Binder design against Rpo4

The surface our binder covers has two parts: an exposed strand near the start of the target chain, and a neighbouring helical face with hydrophobic and aromatic side chains. The target is Rpo4, a subunit of DNA-directed RNA polymerase, from an unclassified member of the Diapherotrites, and the binder is a 72-residue miniprotein. Every structure and every shift in binding described here comes from computation, with nothing measured.

Target sequence: MMDEKVLSSKQIPLIKVKEMLKELAKEGELTYEQTLTLKYADKFSKIPRTKVDKLIEELMKIDGITDDLAIKIADLLPQNEEILGLIIGKNAKISNDELTKIVKLVKSFYIPEDEKSSKKKK

Starting binder: MSMLDIHIFIDDNGKVYLYVDGDDDDDIDPEELFELAKDVDSEEFEEAMEKLDEAAEYQPVSLTAYYMELEN

This is the structural model for those sequences.
């Protein structure tokens, strides 16, 4: 009945998934599912591992931010409070002042290329 | 607007599992979601990833990843 017992589970940032799958790829061919997973983990990995780790650390200093939430924010890099609100969900009790702080912090680590070039467009 | 969220599980052997969040999956702990993900076959896995590609064109999407330590 119980096939495999889970000893523990923890959320990890997508860049760690990317790293794990890249290491496995050195040892043999990835399965189709692993290849697809690597594709998307890579797509979401916009900043280097050291910046991901630092951003998570800084996010966890903010009231109401758990490590799981910090990881999700660091994976998605929300650029505005509306998207951040979707990430946080309805049950998190994070003030509007804290939302502003979080977006500002995220933007200090990552700004998408299209926002960087928006000043040059008509 | 809503965010499409997909849960990815990777075990200590590197096997990957996937579950697309349902309407009432809020607050379900990751071990329960993992049990649901174990029932997702390769066709469903591919279908879920195709939904992710399609949805990404017009809504926010996310992948949430868990490392699962299993008893051998």
């Amino acid at each position: 009945m119980m096939d495999e017992k889970v000893l523990s589970s923890k959320q990890i940032p997508l860049i760690k998934v990317k790293e794990m799958l890249k290491e496995l790829a050195k040892e043999g061919e990835l399965t189709y599912e692993q290849t697809l997973t690597l594709k998307y983990a890579d797509k979401f990995s916009k900043i280097p591992r050291t910046k991901v780790d630092k951003l998570i650390e800084e996010l966890m200093k903010i009231d109401g931010i758990t490590d799981d939430l910090a990881i999700k924010i660091a994976d998605l890099l929300p650029q505005n409070e509306e998207i951040l609100g979707l990430i946080i969900g309805k049950n998190a009790k994070i003030s509007n002042d804290e939302l502003t702080k979080i977006v500002k912090l995220v933007k200090s680590f990552y700004i998408p290329e299209d926002e960087k070039s928006s000043k040059k467009k008509k | 607007m809503s965010m499409l969220d997909i849960h990815i599980f990777i075990d200590d052997n590197g096997k990957v599992y996937l579950y697309v969040d349902g309407d009432d999956d809020d607050d379900i702990d990751p071990e329960e979601l993992f049990e649901l993900a174990k029932d997702v076959d390769s066709e469903e896995f591919e279908e879920a990833m195709e939904k992710l590609d399609e949805a990404a064109e017009y809504q926010p999407v996310s992948l949430t990843a868990y490392y699962m330590e299993l008893e051998n």

In the starting model, the binder's third strand pairs with the target from Lys5 to Ile12. Its second helix lies along the target's Tyr32, Glu33, Leu36 and Tyr40, and its first two strands reach the target's Met20, Leu21, Gln34 and Thr37. Mutations are always in the binder, and each variant is compared with the parent sequence, the best design up to that point.

1. We begin with Ile8Thr, Asp11Leu and Lys38Leu. Ile8, in the first strand, rests against the target's Thr37, while Asp11 and Lys38 only graze its Met20 and Glu4. Predicted affinity falls. Thr8 nearly loses hold of Thr37, Leu11 finds no lasting partner, and Leu38 meets the target's Met2. A smaller, polar side chain may fill position 8 poorly, though the three effects cannot be separated.

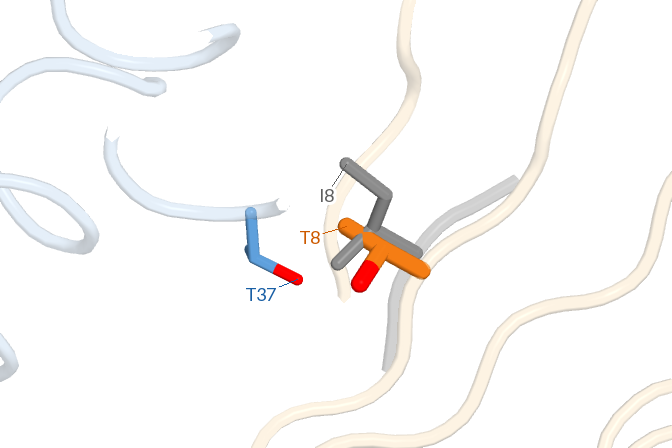
Ile8Thr beside the target's Thr37, with the old side chain in gray, the new one in orange and target residues in blue. Each close-up shows one of several predicted models, with close polar atoms joined by dashes; the discussion ignores those that don't recur across predictions.

2. Next come Asp27Ile, Met49Leu and Leu52Phe. The loop residue Asp27 brushes the target's Asn91; in the second helix, Met49 lies on the target's Leu36 and Tyr40, and Leu52 on Tyr40. There is no appreciable change in predicted affinity. Ile27 has no regular contact, Leu49 keeps both partners, and Phe52 moves to the target's Phe44. One hydrophobic arrangement seems to replace another of similar worth.

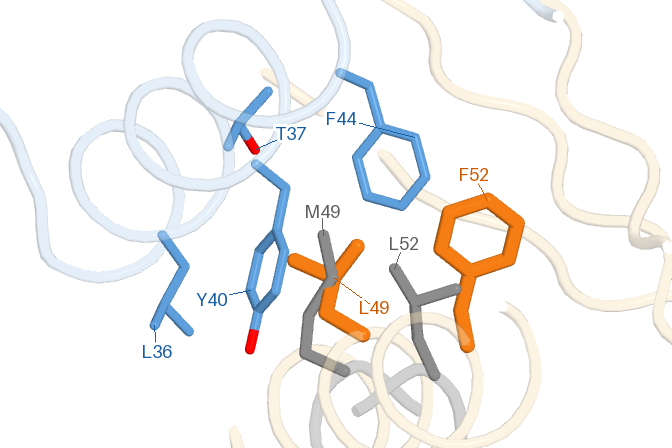
Met49Leu and Leu52Phe with the target's Leu36, Thr37, Tyr40 and Phe44.

3. This variant combines Ile10Phe, Ala65Leu and Tyr67Phe. Ile10 touches the target's Met20 and Leu21. In the third strand, Ala65 and Tyr67 make backbone hydrogen bonds to the target's Ile12 and Lys10, with the tyrosine ring against Ile12 and Met20. Predicted affinity falls sharply. Yet these contacts all survive, and Leu65 adds the target's Leu14 and Val17, although the binder's Val16 leaves the target's Thr37. Crowding by two enlarged side chains is possible, but the contacts do not explain so large a loss.

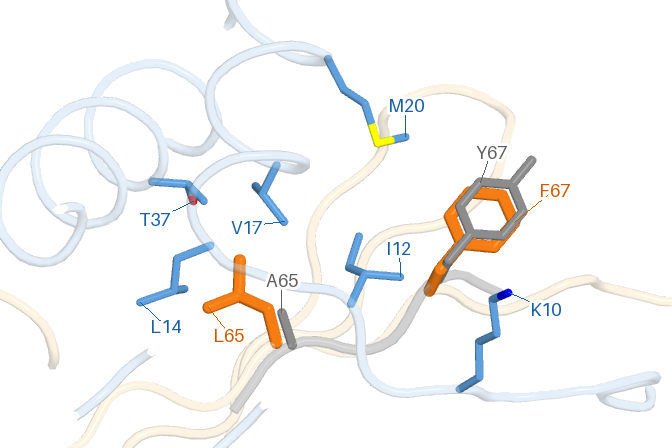
Tyr67Phe and Ala65Leu with the target's Lys10, Ile12, Leu14, Val17 and Met20.

4. Val61Ala and Leu63Gln both alter the third strand. Val61 skims the target's Phe44 and Leu76, and Leu63 sits against its Leu14 and Phe44. Predicted affinity holds level. Ala61 stays peripheral, while Gln63 turns to hydrogen-bond with the target's Tyr40, which loses its bond to the binder's Asp53. The new polar contact, with extra packing elsewhere, may offset what the leucine supplied.

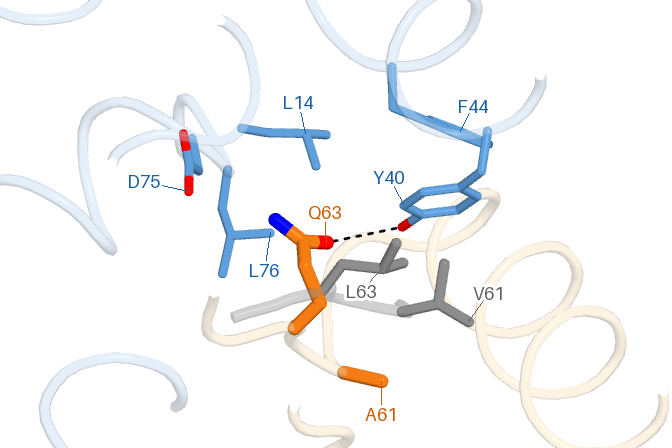
Leu63Gln and Val61Ala near the target's Leu14, Tyr40, Phe44 and Leu76.

5. Now we take Ile10Leu and Glu69Val. Ile10 contacts the target's Met20 and Leu21; Glu69 pairs with the backbone of its Leu7 and Ser8, leans on Leu7 and makes a further hydrogen bond to Ser8. The pair leaves predicted affinity about where it was. Leu10 retains only Met20, and Val69 gives up the extra bond but preserves the pairing and the Leu7 contact. Valine suits strands, and the backbone probably matters most here.

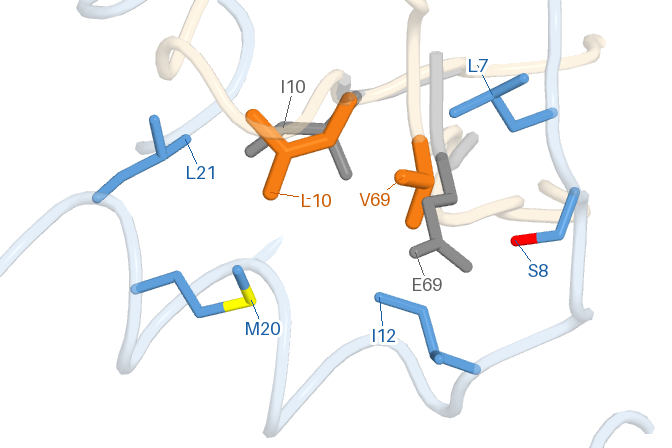
Glu69Val and Ile10Leu with the target's Leu7, Ser8, Met20 and Leu21.

6. The mutations here are Asp5Glu and Lys15Met. Asp5 forms a salt bridge with the target's Lys72, and Lys15 lies at the fringe of its Gln34. Predicted affinity is essentially unchanged. Glu5 keeps the bridge with its longer side chain, and Met15 remains marginal, so the interface sees much the same chemistry.

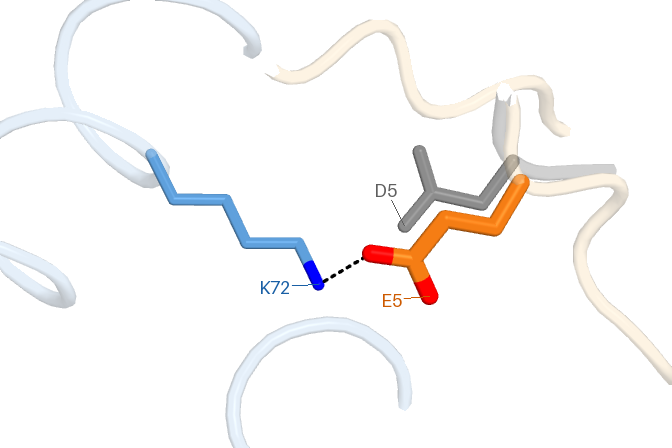
Asp5Glu beside the target's Lys72.

7. We turn to Leu52Ile and Ala65Arg. Leu52 rests on the target's Tyr40, and Ala65 holds its Ile12 through the backbone. The result is a fall in predicted affinity. Ile52 keeps Tyr40, while Arg65 spreads over the target's Ile12, Leu14 and Val17 and forms a salt bridge with its Asp75. However, the binder's Asp5 loses its bridge and Asp53 its hydrogen bond. Fitting a long, charged side chain among hydrophobic ones may cost more than it earns, though Ile52 could also contribute.

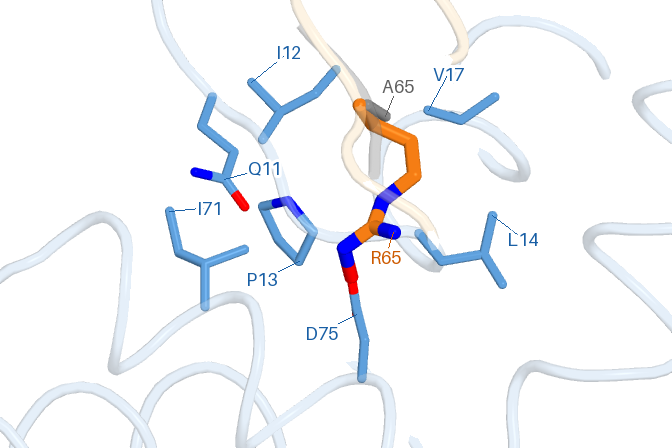
Ala65Arg with the target's Ile12, Leu14, Val17 and Asp75.

8. Asp27Gly, Lys38Arg and Ala65Asn arrive together. Asp27 and Lys38 have glancing contacts with the target's Asn91 and Glu4, and Ala65 pairs with its Ile12. Predicted affinity stays much the same. Gly27 has no stable partner, and Arg38 bridges to the target's Asp3. Asn65 touches the target's Leu14 and Val17 and hydrogen-bonds to its Asp75 and Ile12 backbone, while the binder's Asp5 loses its bridge. A compact polar residue may fit position 65 more easily than leucine or arginine, although each came with different companions.

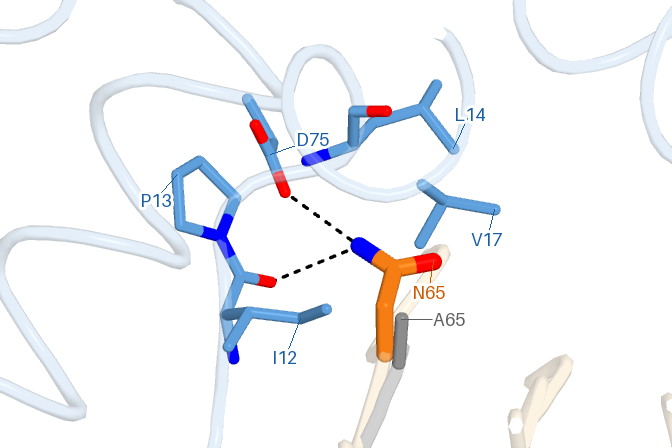
Ala65Asn with the target's Ile12, Leu14, Val17 and Asp75.

9. Consider Gly14Asn, Tyr67Glu and Leu70Tyr. Gly14 bonds through its backbone to the target's Gln34, Tyr67 pairs with its Lys10 and covers Ile12 and Met20, and Leu70 touches its Val6. Again we compare with the parent sequence, and predicted affinity is about equal. Asn14 keeps its bond and adds the target's Leu24, Glu67 loses Met20 but stays paired, and Tyr70 shifts to the target's Leu7. The ring at 67 appears dispensable in this combination.

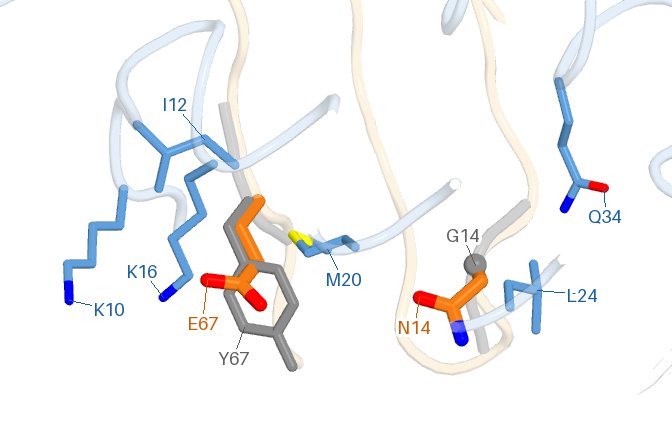
Tyr67Glu and Gly14Asn with the target's Lys10, Ile12, Met20, Leu24 and Gln34.

10. Thr64Ile and Tyr67Pro both lie in the pairing strand, where Thr64 touches the target's Gln11 and Tyr67 bonds to the backbone of its Lys10. Down goes predicted affinity. Ile64 keeps Gln11, but Pro67 bonds to the target's Ser8 in place of Lys10, and the binder's Glu31, Phe34 and Met68 all leave the target's Val6. Proline has no backbone amide hydrogen to donate, so it plausibly pushes the strands out of register.

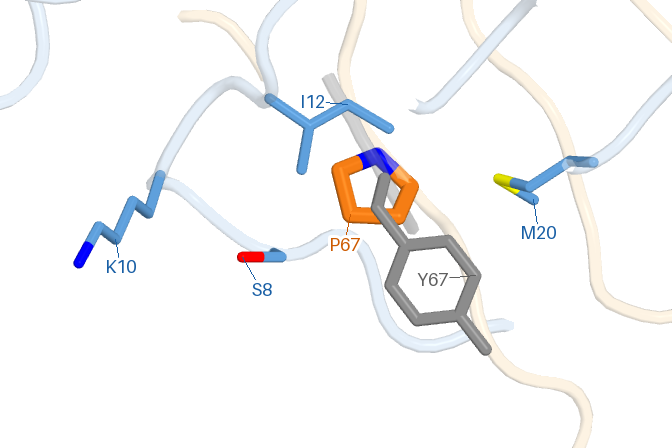
Tyr67Pro with the target's Ser8, Lys10, Ile12 and Met20.

11. Here we have Val61Ile and Leu70Phe. Val61 is just within reach of the target's Phe44 and Leu76, and Leu70 lies against its Val6. Predicted affinity falls. Ile61 remains marginal and Phe70 adds the target's Glu4, while the binder's Asp5 loses its bridge and Ser62 trades the target's Leu76 for Lys72. Ring size alone is an unlikely explanation, since tyrosine was tolerated at 70, and the cause remains unclear.

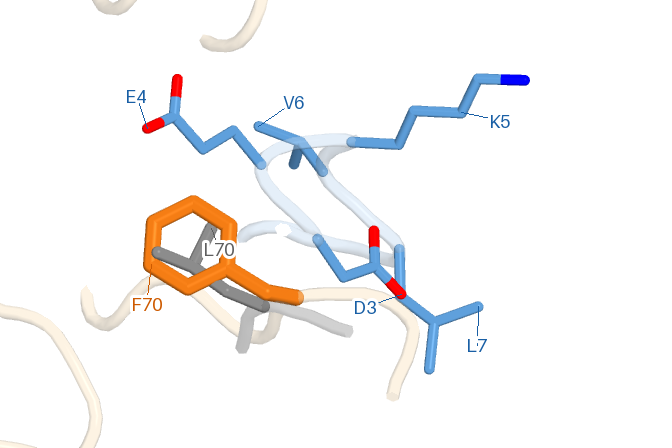
Leu70Phe with the target's Glu4, Lys5, Val6 and Leu7.

12. The next set is Ile8Met, Lys15Val and Leu70Trp, whose old side chains meet the target's Thr37, Gln34 (faintly) and Val6, respectively. This variant comes out lower in predicted affinity. Met8 adds the target's Val17, Val15 stays peripheral, and Trp70 keeps Val6, but the binder's neighbouring Glu69 comes away from the side chain of the target's Leu7. Both variants replacing Ile8 have now lost ground, hinting that its branched hydrophobic shape suits the site, though neither isolates it.

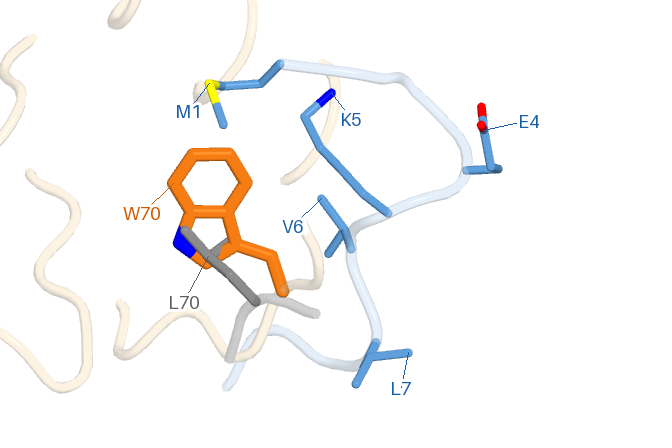
Leu70Trp with the target's Glu4, Lys5, Val6 and Leu7.

13. Ser42Asp and Phe45Met take us to the second helix. Ser42 hydrogen-bonds to the target's Glu33, and Phe45 lies over its Glu33 and Leu36. Predicted affinity rises, and this variant becomes the parent sequence. Asp42 touches the target's Tyr32 and makes a backbone hydrogen bond to Glu33, despite bringing like charges together. Met45 extends to the target's Thr37, the binder's Leu52 gains the target's Phe44, and Ile10 moves from the target's Met20 and Leu21 to its Val17. A better-seated helix may outweigh the repulsion, but neither mutation can be credited alone.

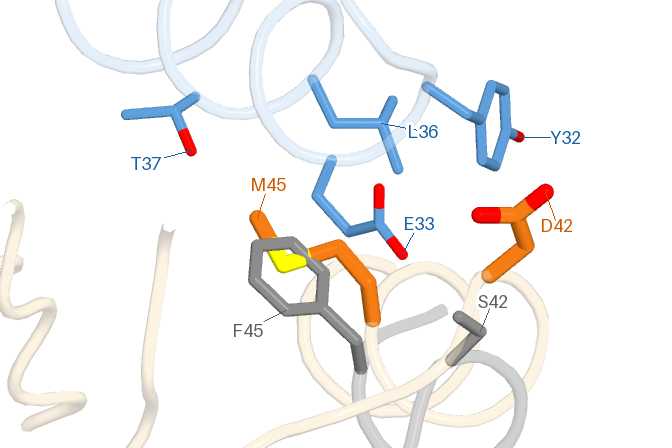
Phe45Met and Ser42Asp with the target's Tyr32, Glu33, Leu36 and Thr37.

14. On this parent we try Val16Pro and Leu52Phe. Val16, in the second strand, touches the target's Glu33 and Gln34, and Leu52 spans its Tyr40 and Phe44. We see predicted affinity fall. Pro16 adds the target's Thr37, but Phe52 keeps only Tyr40, and the binder's Asp42 loses its backbone bond to Glu33. Since Phe52 was tolerated in variant 2, proline's restriction of the strand backbone is the likelier cause.

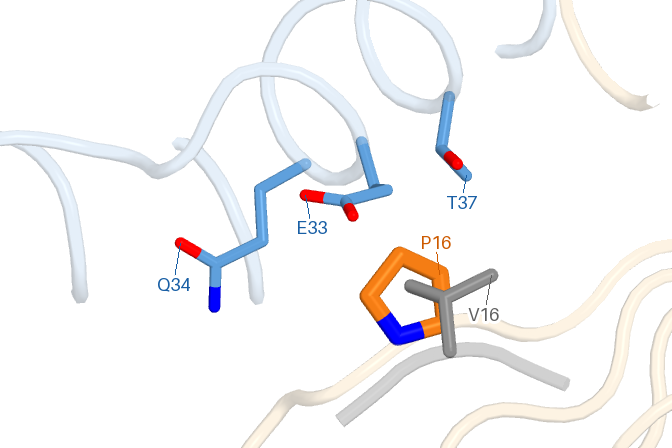
Val16Pro with the target's Glu33, Gln34 and Thr37.

15. Then come Asp5Gly, Tyr66Phe and Glu71Asn. Asp5 bridges to the target's Lys72, Tyr66 lies along its Lys10 and Gln11, and Glu71 pairs with its Lys5 and touches Leu7. Predicted affinity drops below the parent's. Phe66 and Asn71 preserve their contacts, but Gly5 has none that persist, and the binder's Asp42 loses Tyr32 and its bond to Glu33 on the target. The bridge vanished without net cost in variants 2 and 8, so glycine's flexibility, or removing two acids near target lysines, may matter more.

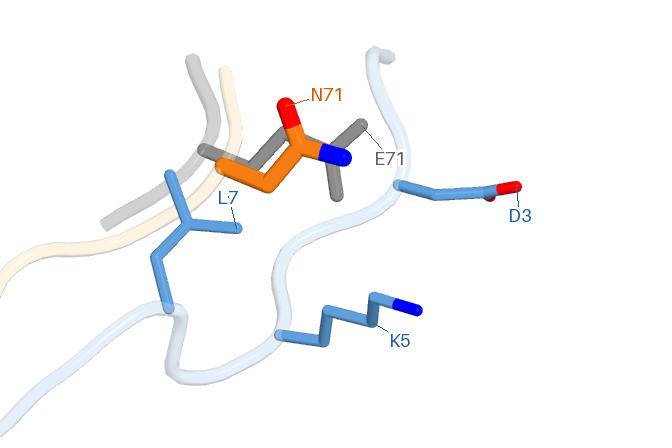
Glu71Asn with the target's Asp3, Lys5 and Leu7.

16. This variant pairs Val16Pro with Met68Ile. Val16 contacts the target's Glu33 and Gln34, and Met68 its Val6. There is a fall in predicted affinity. Ile68 switches to the target's Ser9, Pro16 reaches its Thr37, and the binder's Asp42 again loses its backbone bond. Seeing this pattern with two different companions strengthens the suspicion that proline is unsuitable at 16.

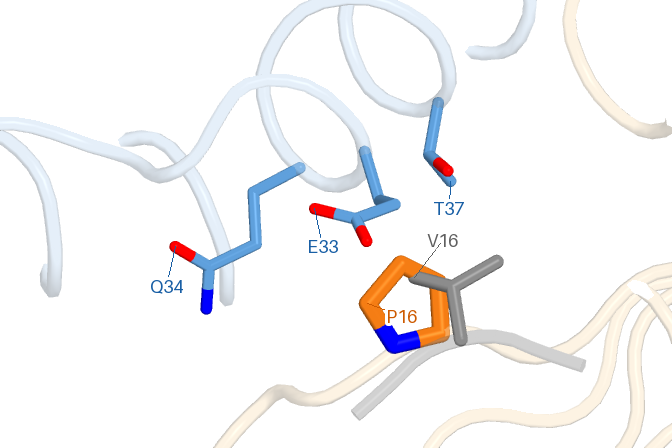
Val16Pro against the target's Glu33, Gln34 and Thr37.

17. Val40Met and Val61Ala change two residues at the margins: Val40, in a loop, grazes the target's Glu33, and Val61 its Phe44 and Leu76. Predicted affinity falls steeply. Met40 has no consistent contact, Ala61 stays marginal, and the binder's Met3 leaves the target's Leu76 and Ile87. These shifts hardly account for the size of the loss. Ala61 was tolerated in variant 4, so Met40 may disturb the loop leading into the second helix, though the parent also differs.

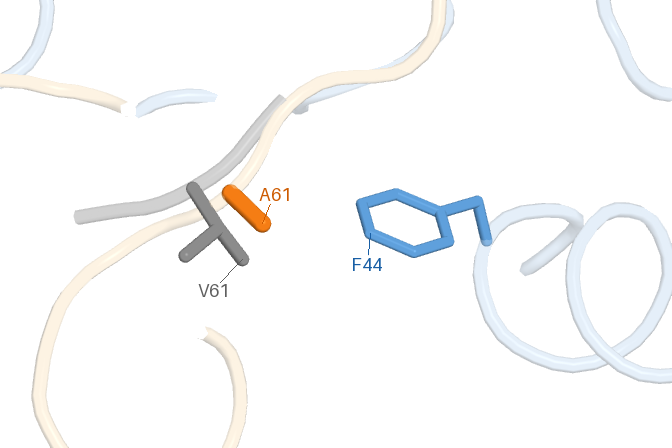
Val61Ala near the target's Phe44.

18. We move to Asp42Thr, Met45Phe and Met49Phe. Asp42 touches the target's Tyr32 and bonds through its backbone to the like-charged Glu33; Met45 covers the target's Glu33, Leu36 and Thr37, and Met49 its Leu36 and Tyr40. Predicted affinity rises, and all three mutations are kept. Thr42 contacts both Tyr32 and Glu33 and hydrogen-bonds to the glutamate. The restored Phe45 gives up Thr37, which Phe49 picks up alongside Leu36 and Tyr40. Relief of charge repulsion and broader aromatic packing are both plausible contributors.

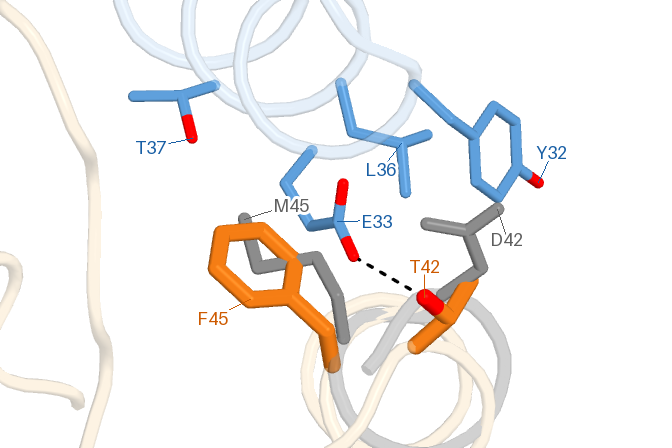
Met45Phe and Asp42Thr with the target's Tyr32, Glu33, Leu36 and Thr37.

Variant 18 is the best design overall, with higher predicted affinity than the start and a confidently modelled interface. Because position 45 has returned to phenylalanine, it differs from the start only by Ser42Thr and Met49Phe.

Final binder: MSMLDIHIFIDDNGKVYLYVDGDDDDDIDPEELFELAKDVDTEEFEEAFEKLDEAAEYQPVSLTAYYMELEN

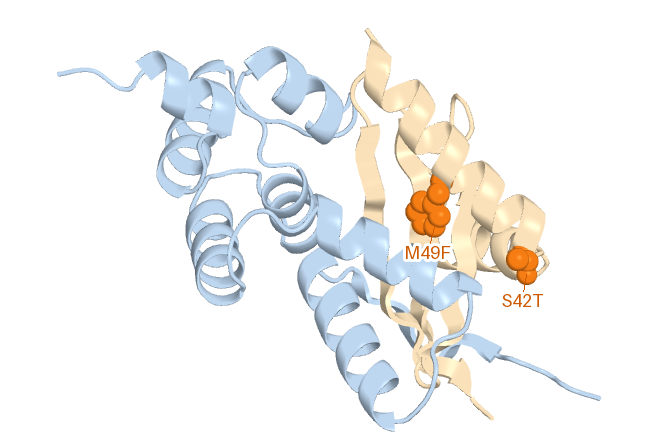
The whole final complex, with the target in pale blue, the binder in pale orange and the side chains that differ from the start as orange spheres.

So what does this target want? The predictions favor an unbroken strand pairing, with binder positions 65, 67, 69 and 71 bonded to the target's backbone from Ile12 back to Lys5. Side chains can vary at 67 and 69, while 65 seems best kept compact and 70 gains nothing over leucine. They also favor branched hydrophobic residues at binder positions 8, 10 and 16, facing the target's Met20, Leu21 and Thr37.

The predicted gains come from the binder's second helix. The favored combination has a small, neutral hydrogen-bonding residue at 42 for the target's Glu33, phenylalanines at 45 and 49 over the target's Leu36, and leucine at 52 against its Tyr40 and Phe44.

With the caution that every mutation came in company, the predictions argue against proline at binder positions 16 and 67, leucine or arginine at 65, glycine at 5 and methionine at 40. An added contact or salt bridge is not enough by itself to raise predicted affinity; it appears to help only when the rest of the interface can accommodate it.